The binder covered a largely helical surface of the DUF3658 domain-containing protein from Pantoea, along with adjoining loops, where tyrosines and methionines lay among charged side chains. Every structure and outcome described here was computed, and none came from a binding measurement.

Target sequence: MMNFKTVINIDEATCQELILKECNSEWTIVTYIVADVMTATREKFGKMEGDLAIEERLKYLASIGMIEIDDPSQRYGRYNVRLSKTYRTK

Starting design, a 94-residue minibinder: HYSPELIRELNESADYARRAIERGESPEIVASKAFGAVLIIMLAAFGGKPTEDGLKEVKDVVIALLKKHGLLTPELEKAVEEAYKNFVEALRAQ

Predicted starting complex, target first:
């Protein structure tokens, strides 16, 4: 499986900010959020962040309550995410 | 030969691309998002590591999906070719 993390790294805080910016108030399949963040890192920094690195940061944000995962037992690409109630500003 | 589940997920990603177009995003952004989404869908379905041949297959799938769903324009097709090159560059940089 390709892991862009080993090639391109942005700092963790920046990655988390991008994830929060791209996440929606509505449940959205994680695939699209990761693709949105990959695109944003390319646009902002000239290099794409890896999909597994983005998922790692997304799961960290879920662990501290900033986003929600509907089924944390599901494999990568098979679960939905949304902003937690406190972070829904849209 | 793709499974029915994979075909469904791929067709659903055309709607993701359609929404990006409707938001007024540039062909370059739409193409990068569509390529990324299809890549992740296919990696989840097949496993393994992407190869340059695999990235070419993703490109062909993206173009076919956009064409099937009435979204393909000359500008978008060119943008998908450029997205392919960007993903190949990222792969080679590993």
């Amino acid at each position: 499986m390709m892991n862009f993390k080993t090639v391109i790294n942005i700092d963790e805080a920046t990655c988390q900010e991008l994830i929060l910016k791209e996440c929606n108030s509505e449940w959205t399949i994680v695939t699209y959020i990761v693709a949105d963040v990959m695109t944003a890192t390319r646009e902002k920094f000239g290099k794409m962040e890896g999909d597994l690195a983005i998922e790692e940061r997304l799961k960290y944000l879920a662990s501290i309550g900033m986003i929600e995962i509907d089924d944390p037992s599901q494999r990568y690409g098979r679960y939905n995410v949304r902003l937690s109630k406190t972070y829904r500003t849209k | 030969h793709y499974s029915p589940e994979l075909i469904r997920e791929l067709n659903e990603s055309a709607d993701y691309a359609r929404r990006a177009i409707e938001r007024g995003e540039s062909p370059e952004i739409v193409a990068s998002k569509a390529f990324g989404a299809v890549l992740i869908i296919m990696l989840a379905a097949f496993g393994g590591k992407p190869t340059e041949d695999g990235l070419k297959e993703v490109k062909d799938v993206v173009i076919a999906l956009l064409k099937k769903h009435g979204l393909l324009t000359p500008e978008l097709e060119k943008a998908v070719e450029e997205a392919y090159k960007n993903f190949v560059e990222a792969l080679r940089a590993q």

Binder helix 2 ran across this surface, with Ile40 against target Thr31, Val34 and Tyr76, and Lys33 in a salt bridge with target Asp36. Helices 1 and 4 supplied further contacts. This design was the first baseline, and each mutant was made from, and compared with, the baseline then current.

The first mutant was Y16L+L91F. In binder helix 1, Tyr16 lay against target Tyr32 and hydrogen-bonded to target Asp36, while Leu91 in helix 4 had no consistent partner. The mutant was inferior by the score. It could not be placed reliably on the target. Leucine lacks both the ring and the hydroxyl of tyrosine, a plausible cause, although the two edits were not separated.

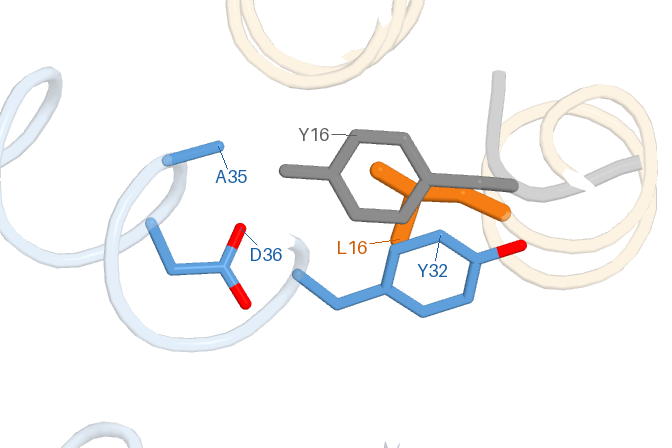
Y16L near target Tyr32, Ala35 and Asp36, with the old side chain in gray, the new one in orange and target residues in blue. Each close-up shows one of several predicted models, with close polar atoms joined by dashes; a bond that most other predictions lack is treated as absent in the text.

A93Y enlarged a residue at the end of binder helix 4, where alanine only grazed target Val7. The edit was predicted to be deleterious. No dependable binding mode emerged, and so slight an original contact did little to explain the result.

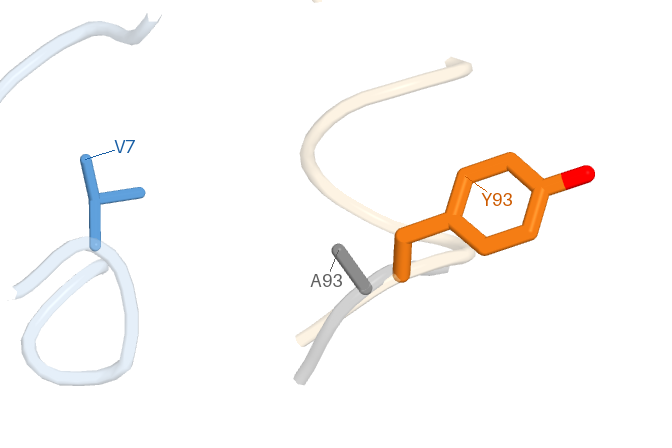
A93Y beside target Val7.

Y16M put a flexible side chain in place of the binder tyrosine that touched target Tyr32 and Asp36. The modelled interface deteriorated, and the binder's placement became uncertain. Methionine, like leucine, offers neither an aromatic face nor a hydrogen-bond donor, which suggested that hydrophobicity alone was insufficient here.

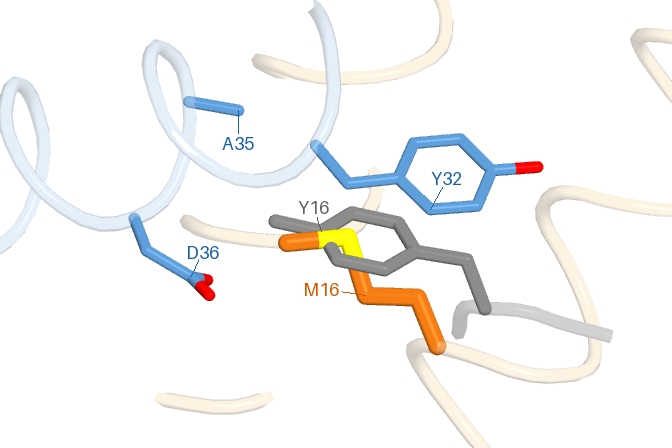
Y16M with target Tyr32, Ala35 and Asp36.

In binder helix 4, F87L replaced a ring nestled among target Phe4, Met38 and Met48. This mutant was inferior by the score and had no well-defined position on the target. Aromatic rings pack well against methionine and against one another, and the smaller leucine probably filled this patch less completely.

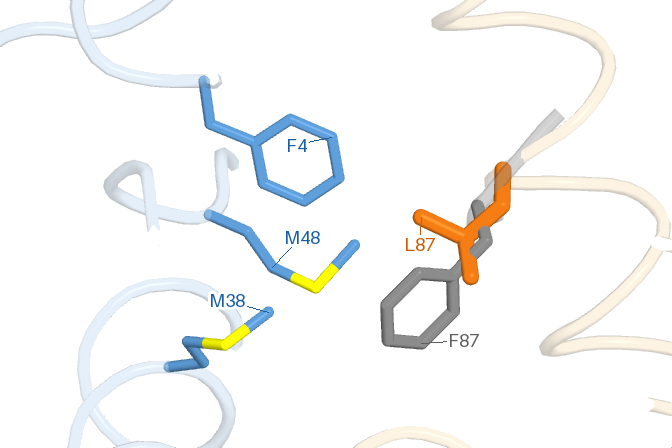
F87L, laid onto the earlier design's pose, with target Phe4, Met38 and Met48.

E12D+A37G shortened two binder residues near target Tyr32: Glu12 in helix 1 brushed it, and Ala37 in helix 2 rested against it. Together the edits were predicted to be deleterious, leaving no trustworthy model of the complex. Glycine removes a packing methyl group and tends to destabilize helices, but aspartate is also a poor helix former, so either could have contributed.

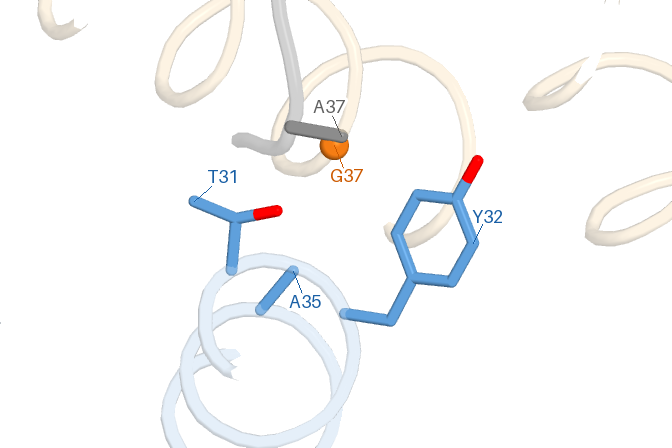
A37G with target Thr31, Tyr32 and Ala35.

A44S added a hydroxyl in binder helix 2, where alanine made glancing contact with target Arg75 and Tyr76. The modelled interface improved. Ser44 hydrogen-bonded to the backbone of target Tyr76, and its own backbone bonded to target Arg75. Elsewhere, binder Tyr16 gained packing against target Asp36, and binder Leu43 against target Met2. Loops often leave backbone groups exposed, and serine probably satisfied one while adding little bulk. This mutant became the baseline.

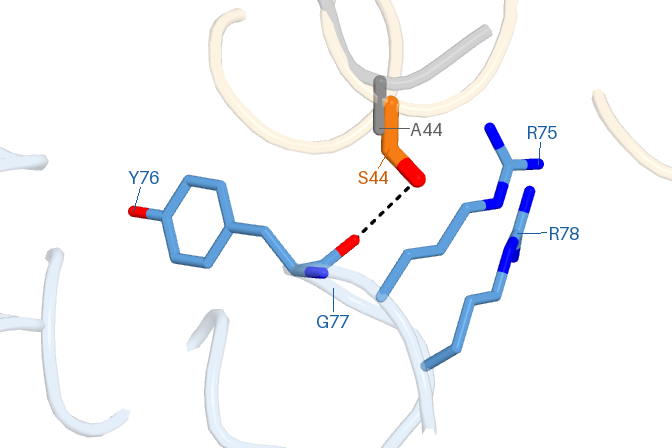
A44S beside target Arg75, Tyr76, Gly77 and Arg78.

S13W introduced a large ring into binder helix 1, where serine lightly touched target Tyr32. By the score, the mutant was far inferior. Trp13 did pack against that tyrosine, but binder Ala37 lost its contact with it, and binder Tyr16 lost its packing on target Asp36. The tryptophan seemed to displace existing contacts in making its own.

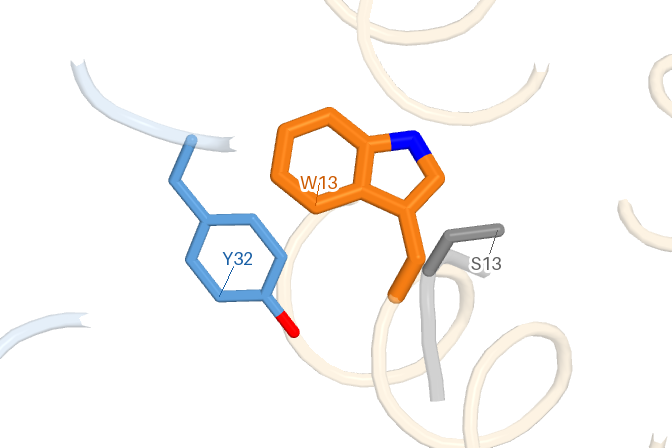
S13W next to target Tyr32.

K49T changed a binder loop lysine that skimmed target Met1 and Met2. The modelled interface deteriorated sharply. Thr49 had no lasting target contact, and binder Ile29, Ser32 and Lys33 each lost an interaction with target Glu43 or Thr39. New contacts from binder Ser13 to target Tyr32 and from binder Ile40 to target Ala35 did not compensate. These distant changes suggested that the loop influenced how helix 2 was seated.

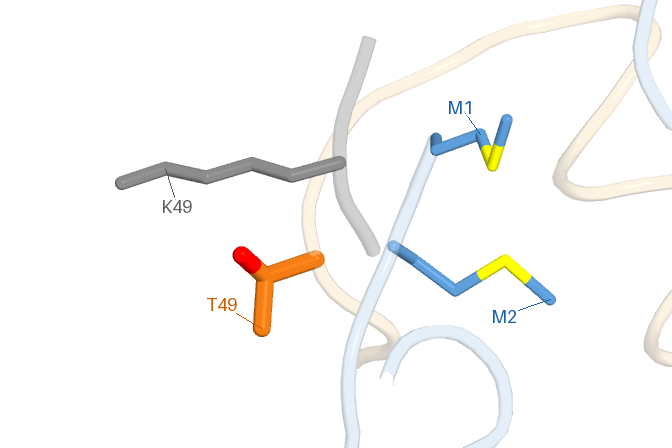
K49T with target Met1 and Met2.

P50I+D53E altered a binder loop proline lying against target Met2 and a helix 3 aspartate with no regular partner. The combination was predicted to be strongly deleterious, and the bound arrangement could not be defined. Proline's restricted backbone may have held the loop in shape, though an effect of D53E could not be excluded.

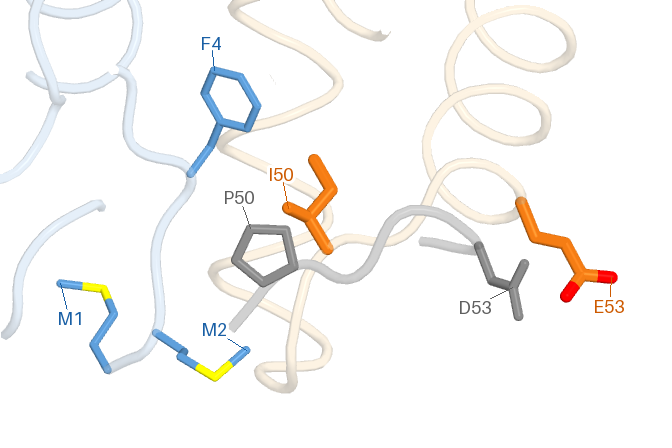
P50I+D53E with target Met1, Met2 and Phe4.

K49Q placed a long, uncharged side chain at the binder loop position where lysine grazed target Met1 and Met2. The mutant was far inferior by the score and lacked a reliable placement. Threonine and glutamine differ in shape but both remove a positive charge, so that charge may have mattered. The lysine's faint target contacts did not explain why.

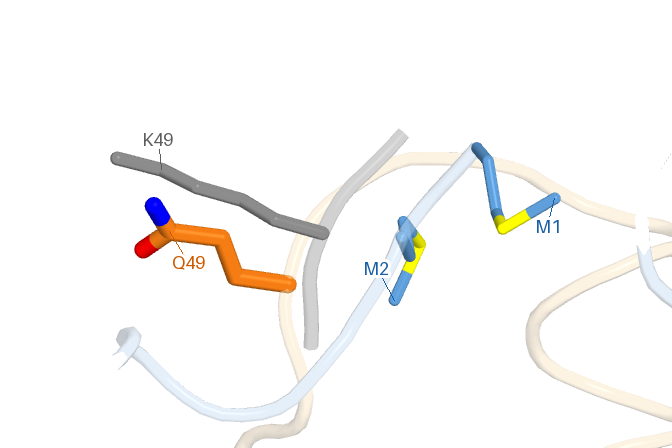
K49Q with target Met1 and Met2.

In binder helix 4, A90F enlarged an alanine that sat against target Phe4. The modelled interface improved greatly. Phe90 lay across target Met48, Glu49 and Gly50, while binder Pro50 lost its packing with target Met2. Glycine leaves its backbone accessible and methionine offers a pliable nonpolar surface, so this target loop probably suited a broad, flat ring. A90F joined A44S in the baseline.

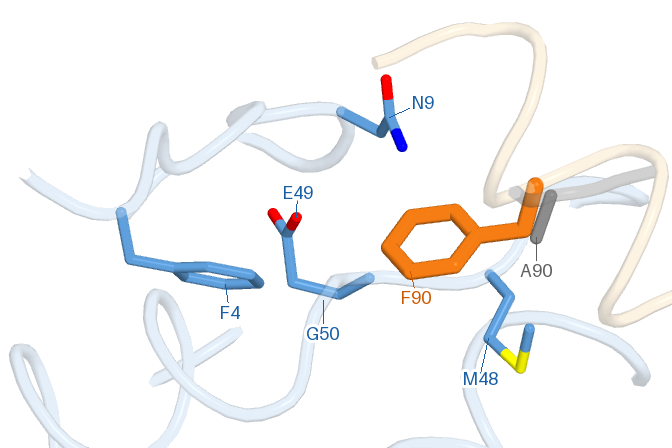
A90F with target Phe4, Asn9, Met48, Glu49 and Gly50.

S32P+A37T changed two residues in binder helix 2. Ser32 touched and hydrogen-bonded to target Thr39, and Ala37 rested on target Tyr32. The pair was predicted to be highly deleterious, with no clear binding mode. Proline removes the hydroxyl and interrupts helical hydrogen bonding, while branched threonine might crowd a site suited to alanine. Either could have been responsible.

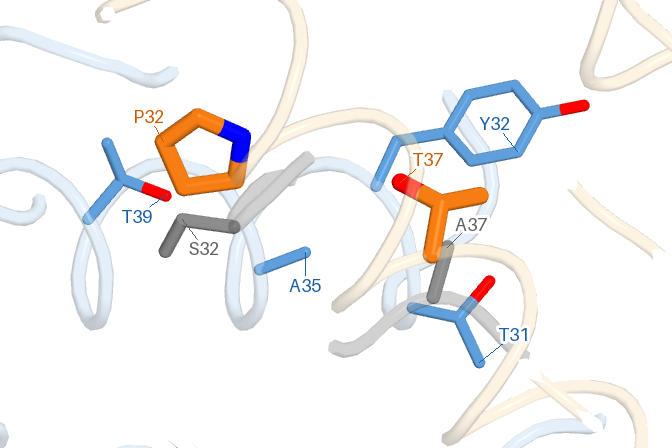
S32P+A37T with target Thr31, Tyr32, Ala35 and Thr39.

L39E introduced a negative charge in binder helix 2, where leucine had no persistent target contact. The edit was predicted to be neutral. Glu39 packed against target Met1 but also approached the like charge of target Asp51. Binder Tyr16 gained a hydrogen bond to the backbone of target Asp36, and binder Pro50 lost contact with target Phe4. Gains and penalties may have cancelled, and the edit was not kept.

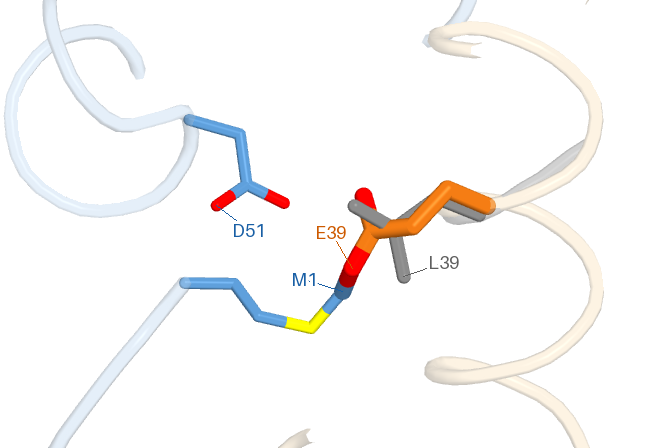
L39E with target Met1 and Asp51.

E9Y+L43R replaced binder Glu9 in helix 1, which formed a salt bridge with target Arg78, and Leu43 in helix 2, which had no stable partner in this baseline. The mutant was superior by the score. Tyr9 packed against target Arg78, while Arg43 formed a salt bridge with target Asp51 and lay along target Leu52 and Tyr76. Binder Ile40 gained contact with target Ala35, and binder Pro50 lost contact with target Phe4. Arginine plausibly suited an acid flanked by nonpolar surface, having a charged tip on a long stem, but neither edit was tested alone. Both entered the baseline.

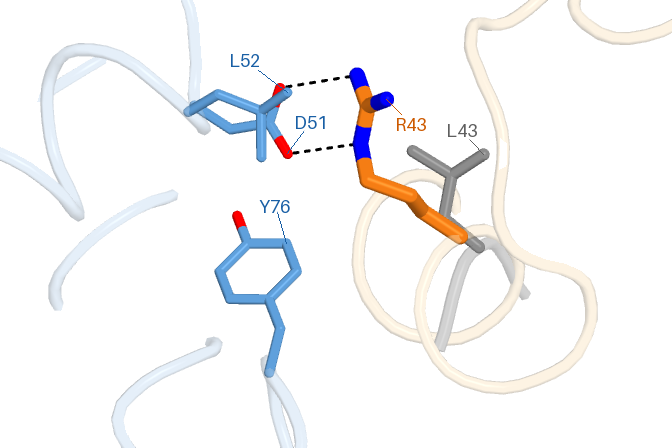
L43R with target Asp51, Leu52 and Tyr76.

I29G+R43Y altered binder helix 2, where Ile29 lay against target Thr39 and Glu43, and Arg43 engaged target Asp51, Leu52 and Tyr76. The modelled interface deteriorated severely. Gly29 made no sustained contact, Tyr43 only brushed target Met1 and Met2, and the binder shifted. Despite some new contacts elsewhere, binder Ile40 lost its packing with target Asp51, and binder Ser44 its bond to target Tyr76. Losing the salt bridge, the isoleucine packing or both probably unseated the helix.

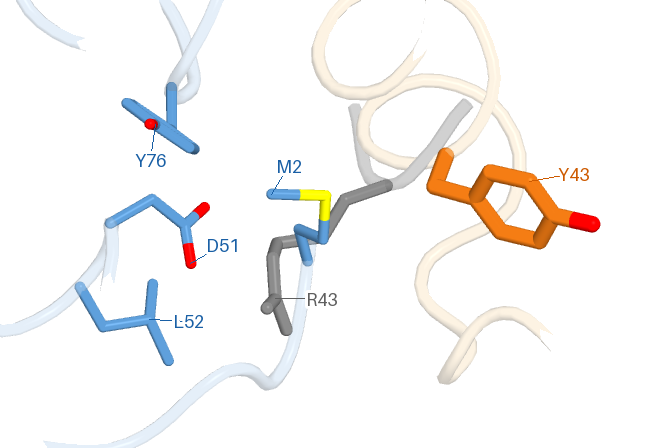
R43Y with target Met2, Asp51, Leu52 and Tyr76.

E12K+R19W changed two residues of binder helix 1, each in marginal contact with target Tyr32. The edits were predicted to be deleterious. The backbone of Lys12 hydrogen-bonded to that tyrosine, Trp19 found no consistent partner, and binder Glu5 gained a salt bridge with target Arg78. These contacts did not account for the decline, and the baseline was retained.

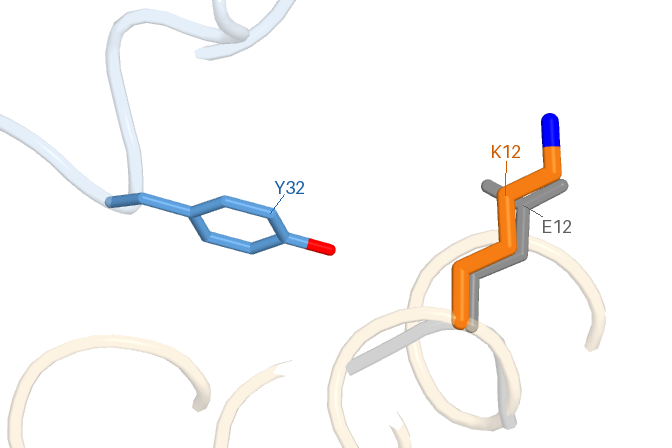
E12K beside target Tyr32.

The best design overall carried E9Y+L43R+A44S+A90F. It was far superior to the starting design by the score, and its interface was predicted with confidence.

Final sequence: HYSPELIRYLNESADYARRAIERGESPEIVASKAFGAVLIIMRSAFGGKPTEDGLKEVKDVVIALLKKHGLLTPELEKAVEEAYKNFVEFLRAQ

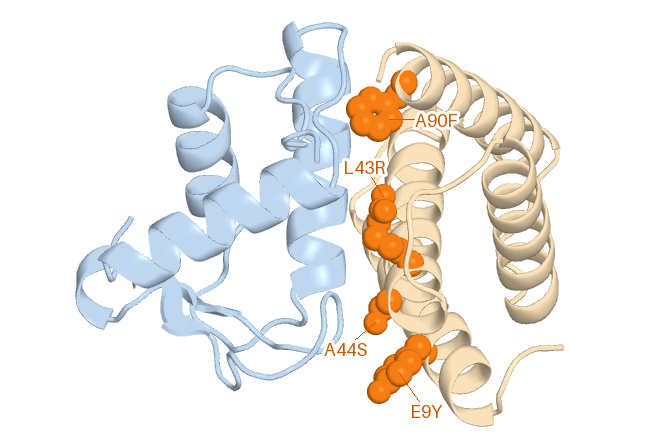
The final complex, with the target in pale blue, the binder in pale orange and side chains that differ from the start as orange spheres.

Against this target, the predictions favored a binder whose helix 2 combined close packing with matched polar groups: nonpolar Ile29 and Ile40, small Ala37 against target Tyr32, Ser32 and Ser44 bonding to target Thr39 and the Tyr76 backbone, and positive Lys33 and Arg43 opposite target Asp36 and Asp51. On the other helices they favored aromatic side chains, with Tyr16 at target Tyr32 and Asp36, Tyr9 at target Arg78, and Phe87 and Phe90 around target Met48. Binder Asn86 and Glu89 supplied polar partners for target Arg42.

The predictions disfavored removing the rings at binder positions 16 and 87, adding bulky rings at 13 or 93, and replacing Lys49. On the weaker evidence of paired edits, they also argued against putting glycine or proline into helix 2 and against giving up Pro50 in the loop that followed it.